# Shaping an antibody against a DUF3137 protein

The target is a DUF3137 domain-containing protein from Bacteroides acidifaciens: MSNISIINSDRSFAIRFFNFKYNDDSDYNYFQYKLCIENATFKVSTDTYSFVDELYRFRENLISFLRKEIKIIHFAPLEGMWQIKLSWRDAEIISLEGGISDIENIRSSLEFHVFLSIRDLLKTAKELGDFLLLYNKKSI

The starting binder is an antibody Fv: VH: QVQLQQSGAELMKPGASVKISCKATGYDITNYLTEWVKQRPGHGLEWIGEILLAYGRSNYNEKFKGKATFTADTSSNTAYMQLSSLTSEDSAVYYCARAGFFLAGRRRYWGQGTSVTVSS VL: DIKMTQSPSSMYASLGERVTITCKASQDIGKYLSWFQQKPGKSPKTLIYRGSILADGVPSRFSGSGSGQDYSLTISSLEYEDMGIYYCLQKYRRPKTFGSGTKLEIK

Folding the sequences together gives this model.
């Protein structure tokens, strides 16, 4: 079951962030999780991570972007084994671009470029907000 | 190409301090762990610890707390390890290595090693 | 700390033999285990990561297997260049810990 997802309107493309495990390992506060990218042709996944503050920053950026206060979001782990970019194509259509490399094998990569509605990304922002609210309750 | 070049061999007296450098090329040290490893003859490999510059964090093996200190100079893309209060037990080859924070990082790269000899 | 028990500590083998080296972790490490080879006077070289994935440029005669607490490195047909010391490393929890090493010599 994914906790956070980016899914386009006709559900032909999905990024899912799931199986979160919190770690407080020697002064590092981060989540380990799985990332899965899927369409009708392919399904790729990787084990990955995000620092807690990276997820909070991503949520704030999603909100600011949806309010048209910022024009571009970049979201990636430090090593860049995957990355996404959100930008406005026009007043109502959002461009989602990104890629993933097979960091456990040396010669494979995937790139994508799809379009989202405002409603699609609002759903993502809500899922991320709900996830972080649950984390904050447990950490108190 | 990714490469880690370490400073040269050191001959030290007990009680002194030594600073080993690890210059990285082919990548930005702020985005990867720099790990430090000790190897004494007959004792195998020991993980000393790591530094993650993007988050201002260092993590030390408890055995080396107070002994080893990690620093870096991002302008020269160089990591450092200082060993303090040297004893004969600190005589070893020391390696730096680049690692990803999590297992999903790219391949590990090793420096060539720095020999430290502590003798009275 | 997670203890890594590596065996054997040393061994002699003939060219062409199948060689197996093992590491046992004191707890489940979820395949977060790497294997390294170190030749005299050289830095370690990664052979296997994530328990079974062959690193770039490593000959296919090397393989890794295992899960949970029990892991193995196998050389299917020993070659002269395989002489050296082999280490496992768990990367599941800090402090990261190595096995004690296996010295492989050609008889």

The site mixes aromatic and acidic residues. Tyr30, Asp47, Tyr49 and Phe51 lie in strands, Asp53 and Glu54 are helical, and loops supply Asp25, Tyr28, Leu78, Glu79 and Glu104. Target residues have no prefix, while H: and L: mark the binder's heavy and light chains, each numbered sequentially.

All structures and outcomes here are computed, not measured. Each design is built on and compared with the incumbent, the best design so far.

## H:p.Phe101Ser / L:p.Arg94Tyr

Q: What happens when CDR-H3 gives up a ring and CDR-L3 trades a charge for one?

A: The pair is expected to reduce affinity sharply. H:Phe101 had nestled among Tyr28, Tyr30, Tyr49 and Phe51, and L:Arg94 had formed a salt bridge with Asp25. The variant cannot be placed reliably, and either loss could be responsible.

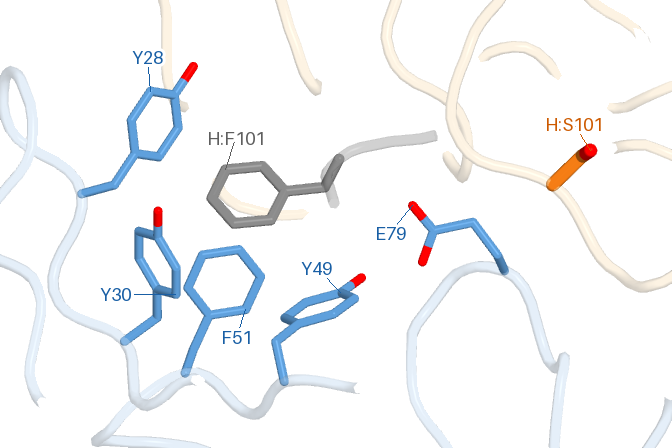
H:p.Phe101Ser is overlaid on the earlier pose, with the old side chain gray, the new one orange, and target residues including Tyr49 and Phe51 blue. Each close-up shows one of several predicted models, with close polar atoms joined by dashes; the text goes by what most predictions agree on, which may be fewer bonds.

## H:p.Phe102Leu / H:p.Arg107Lys / L:p.Ile53Arg

Q: How do two conservative CDR-H3 changes fare alongside a new charge in CDR-L2?

A: They are predicted to be deleterious. In the incumbent, H:Phe102 lies against Gln32, Asp47, Thr48 and Tyr49, H:Arg107 grazes Ile106, and L:Ile53 meets Glu104. Without a dependable new pose, the cause stays open.

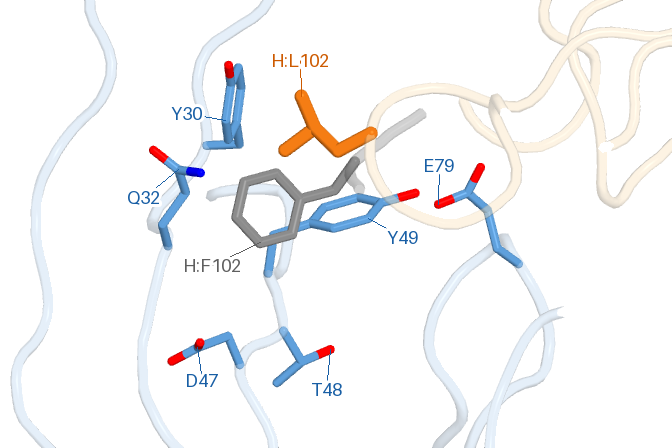
H:p.Phe102Leu is shown with Gln32, Asp47, Thr48 and Tyr49.

## H:p.Tyr55Ala / H:p.Ala104Ser

Q: What if a CDR-H2 tyrosine shrinks while CDR-H3 gains a hydroxyl?

A: Predicted affinity falls steeply, and the binding geometry is uncertain. H:Tyr55 had touched Phe51 and Leu78 and hydrogen-bonded to Glu54, whereas H:Ala104 had no consistent partner. That suggests the missing ring, although the changes are not separated.

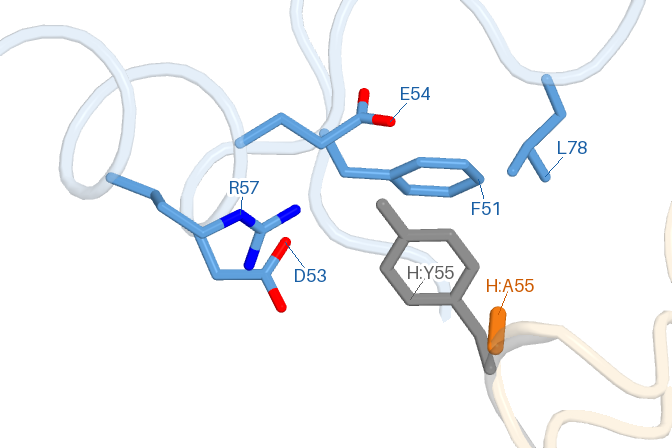
H:p.Tyr55Ala is superimposed on the earlier pose beside Phe51, Glu54 and Leu78.

## H:p.Ala104Gly

Q: Does removing one methyl group from CDR-H3 matter?

A: Yes, it is expected to enhance affinity, and this design becomes the incumbent. The glycine just brushes Met81, while L:Arg94 loses its packing against Asp25. These contacts hardly explain the gain; perhaps glycine lets the loop adopt a more comfortable shape.

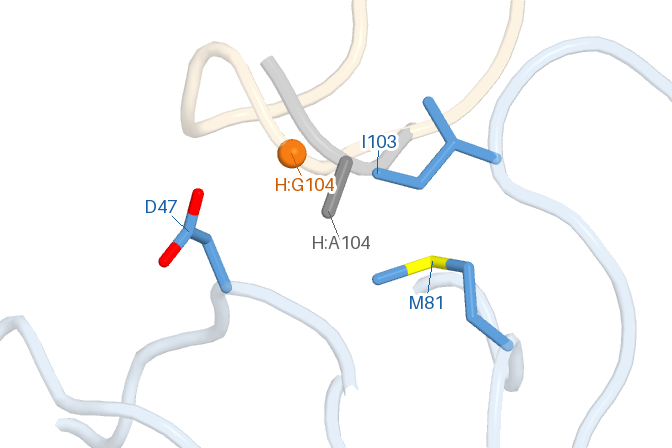
H:p.Ala104Gly appears with Asp47, Met81 and Ile103.

## H:p.Tyr32Val / L:p.Leu54Ile / L:p.Asp56Ser

Q: What follows from valine in CDR-H1 and two changes in CDR-L2?

A: The combination is predicted to be strongly deleterious. Tyrosine's packing against Glu79 dwindles to a faint touch, and the light-chain positions lose their marginal contacts around Glu104. The binder shifts, gaining a salt bridge from H:Arg98 to Glu104 but losing the hydrogen bond from H:Glu50 to Tyr28. Valine may be too short, though it is not tested alone.

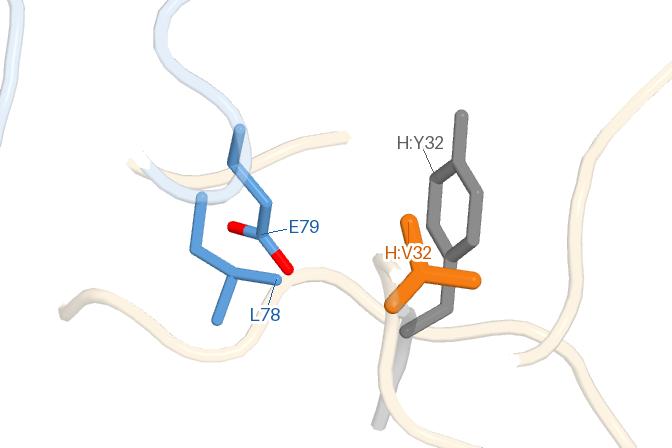
H:p.Tyr32Val is drawn beside Leu78 and Glu79.

## H:p.Tyr55Arg

Q: How does arginine compare with tyrosine in CDR-H2?

A: Arginine is predicted to be beneficial and is carried forward. In the incumbent, the tyrosine rests on Tyr28 and Phe51. Arginine keeps the Phe51 contact and adds a salt bridge to Asp53. Its long hydrocarbon stem and charged tip plausibly suit a spot where a ring adjoins an acid.

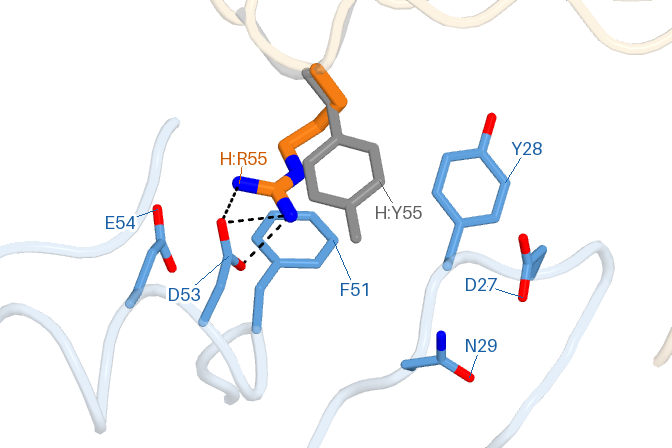
H:p.Tyr55Arg is shown among Tyr28, Phe51, Asp53 and Glu54.

## H:p.Glu50Met / L:p.Arg94Thr

Q: Suppose CDR-H2 and CDR-L3 each exchange a charged residue for a neutral one?

A: This is expected to reduce affinity greatly, and no trustworthy pose emerges. H:Glu50 had hydrogen-bonded to Tyr28, while L:Arg94 had paired with Asp25 and touched Ser26 and Tyr28. Methionine accepts hydrogen bonds poorly and threonine cannot form a salt bridge, so both may loosen the hold on this target loop.

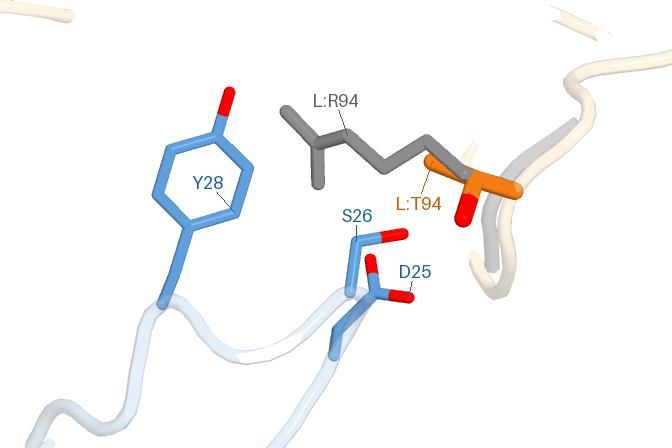
L:p.Arg94Thr is laid over the earlier pose near Asp25, Ser26 and Tyr28.

## H:p.Tyr32Phe / H:p.Arg57Tyr

Q: What comes of dropping a CDR-H1 hydroxyl and adding a CDR-H2 ring?

A: Together they are expected to enhance affinity, so both stay. H:Phe32 still leans on Glu79, suggesting that the ring suffices there. H:Tyr57 keeps the Tyr28 contact but gives up arginine's salt bridge to Asp27. The pose also moves, bringing H:Leu52 onto Phe51, so neither change can claim the credit.

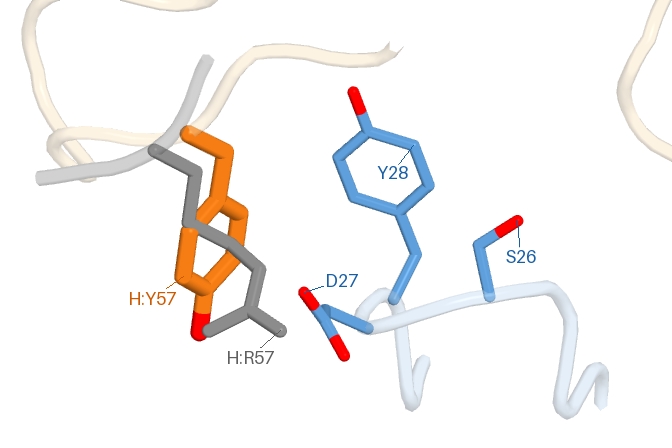
H:p.Arg57Tyr appears beside Ser26, Asp27 and Tyr28.

## H:p.Asn59Leu

Q: How does a nonpolar residue of similar size serve in place of this CDR-H2 asparagine?

A: Leucine is predicted to be deleterious. Asparagine's hydrogen bond to Tyr28 gives way to packing against Ser26, and other contacts rearrange. The position seems to prefer a polar group.

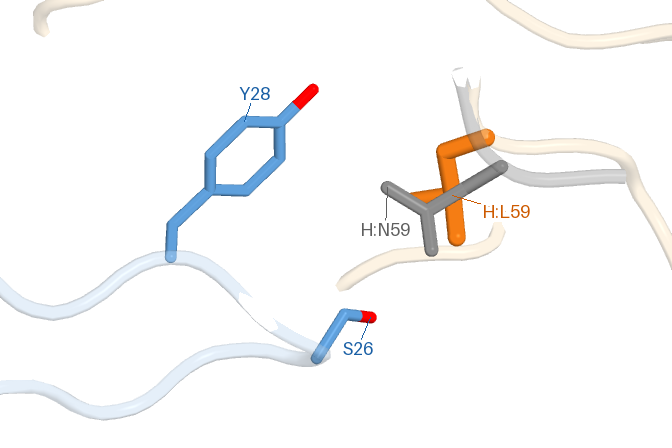
H:p.Asn59Leu is drawn with Ser26 and Tyr28.

## H:p.Gly100Ser / H:p.Phe101Met / H:p.Phe102Ser

Q: What if three consecutive CDR-H3 residues change, including both phenylalanines?

A: The trio is predicted to be beneficial and enters the incumbent. H:Ser100 hydrogen-bonds to Glu79, which glycine only skimmed. H:Met101 keeps the ring's aromatic partners and the backbone bonds to Gln32 and Glu79. H:Ser102 gives up broad packing but still touches Tyr49 and bonds to the backbone of Asp47. In the shifted pose, flexible methionine may preserve the hydrophobic contact while the serines satisfy its polar rim, but their shares are unknown.

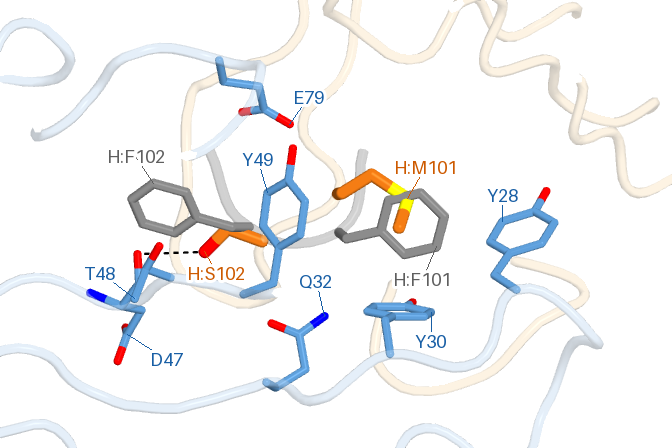
H:p.Phe101Met / H:p.Phe102Ser is shown with Tyr28, Tyr30, Asp47, Tyr49 and Glu79.

## H:p.Arg107Gly

Q: What is the effect of removing this CDR-H3 side chain entirely?

A: It is predicted to be roughly neutral, and the incumbent stands. A backbone hydrogen bond to Glu104 fades to a glancing contact, and H:Ser102 loses its packing on Tyr49. The arginine side chain apparently contributes little.

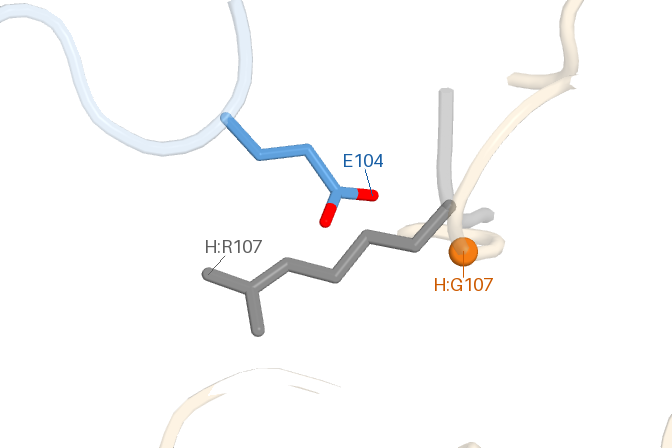
H:p.Arg107Gly appears next to Glu104.

## H:p.Ser100Ala / H:p.Arg106Lys / L:p.Arg93Gly

Q: How do two modest CDR-H3 changes combine with glycine in CDR-L3?

A: They are expected to reduce affinity substantially. Alanine cannot keep serine's hydrogen bond to Glu79, and glycine loses both the Asp24 salt bridge and the Asp25 packing of L:Arg93. H:Lys106 stays against Glu104, exchanging a backbone bond there for a salt bridge to Asp102, which seemingly fails to offset the losses.

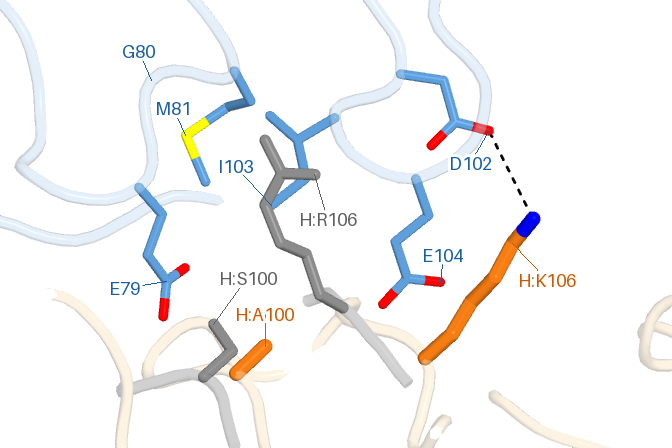
H:p.Ser100Ala / H:p.Arg106Lys is drawn with Glu79, Asp102 and Glu104.

## H:p.Ser102Lys

Q: What does a new positive charge in CDR-H3 do?

A: Here it is predicted to be highly deleterious. Lysine lies against Asp47 and Tyr49 without forming a salt bridge, and serine's bond to the Asp47 backbone disappears. H:Asn59 also loses hold of Tyr28. A nearby acid probably helps only when the geometry lets the charges meet.

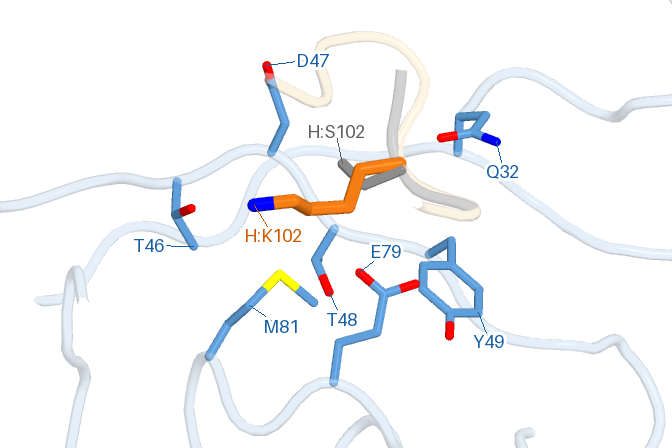
H:p.Ser102Lys is shown near Asp47, Thr48 and Tyr49.

## H:p.Ser102Ala / H:p.Leu103Pro / L:p.Ile53Ser

Q: What about alanine and proline in CDR-H3, with serine in CDR-L2?

A: A large drop in affinity is predicted. Alanine loses the bond to Asp47 and, as the pose shifts, meets Tyr30, Tyr49 and Phe51. H:Leu103 had engaged Gln32 through packing and a backbone bond; proline sits against Ser26 and Tyr30 instead. Rigid and lacking an amide hydrogen, it may reshape the loop. The light-chain position has no stable contact before or after.

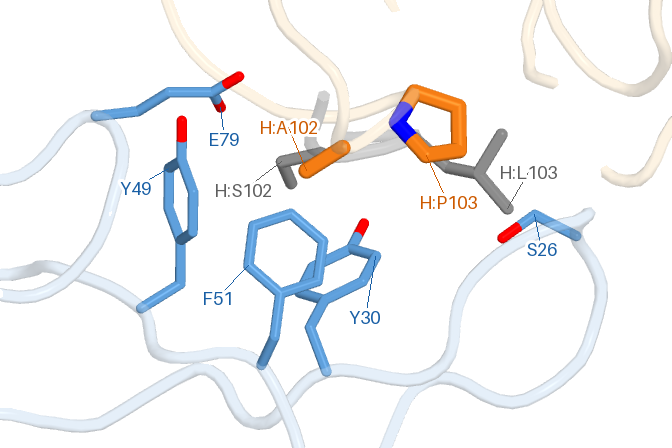
H:p.Ser102Ala / H:p.Leu103Pro appears with Ser26, Tyr30, Tyr49 and Phe51, the old binder overlaid on the new pose.

## H:p.Arg55Gly

Q: How does glycine fare in place of this CDR-H2 arginine?

A: It is expected to reduce affinity markedly. The Asp53 salt bridge vanishes, leaving only fleeting contact with Tyr28, Phe51 and Leu78, and H:Glu50 parts from Tyr28. As the earlier alanine suggested, this position appears to need reach.

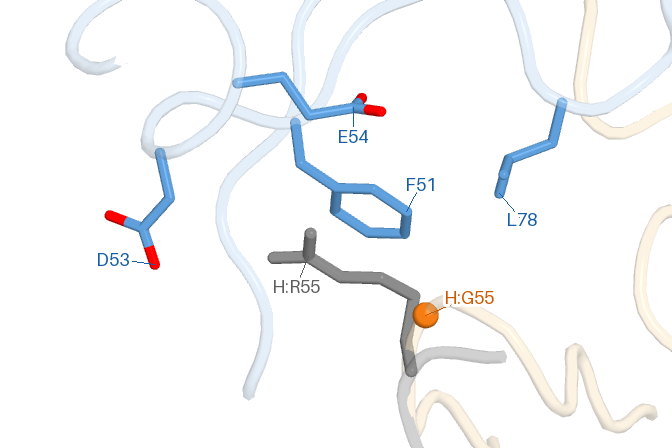
H:p.Arg55Gly is drawn with Phe51, Asp53, Glu54 and Leu78.

## What the target wants

The best design carries H:p.Tyr32Phe / H:p.Tyr55Arg / H:p.Arg57Tyr / H:p.Gly100Ser / H:p.Phe101Met / H:p.Phe102Ser / H:p.Ala104Gly. Its interface is confidently modelled, and its predicted affinity is far above that of the starting antibody.

Its sequence is: VH: QVQLQQSGAELMKPGASVKISCKATGYDITNFLTEWVKQRPGHGLEWIGEILLARGYSNYNEKFKGKATFTADTSSNTAYMQLSSLTSEDSAVYYCARASMSLGGRRRYWGQGTSVTVSS VL: DIKMTQSPSSMYASLGERVTITCKASQDIGKYLSWFQQKPGKSPKTLIYRGSILADGVPSRFSGSGSGQDYSLTISSLEYEDMGIYYCLQKYRRPKTFGSGTKLEIK

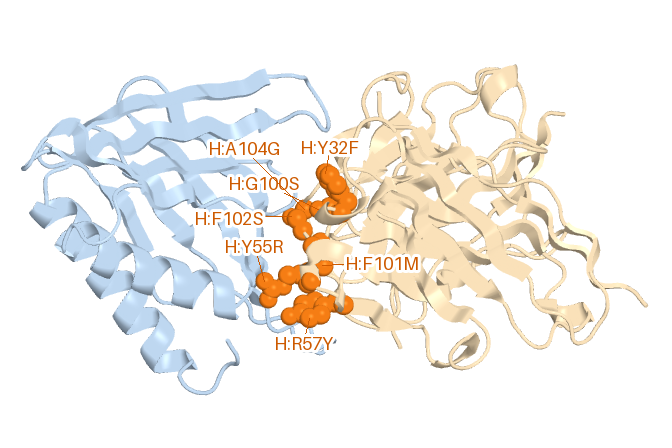
The whole complex shows the target in pale blue, the binder in pale orange and the changed side chains as orange spheres.

The predictions favor a hydrophobic center with well-placed polar groups around it. H:Met101 covers Tyr28, Tyr30, Tyr49 and Phe51, supported by rings at H:Tyr57 and H:Phe32. Small hydroxyl side chains at H:Ser100 and H:Ser102 bond to Glu79 and the Asp47 backbone, although they arrived together with the methionine.

Single changes give the clearest support to a long cation at H:Arg55, a polar amide at H:Asn59 and a bare backbone at H:Gly104. Combined changes suggest keeping H:Glu50 for Tyr28, and L:Arg93 and L:Arg94 for Asp24 and Asp25.

The predictions disfavor stripping the side chain from H:Arg55, replacing H:Asn59 with leucine or H:Ser102 with lysine and, less certainly, putting proline in place of H:Leu103. Despite the site's many acids, positive charge appears useful only where it can reach a partner without sacrificing existing contacts.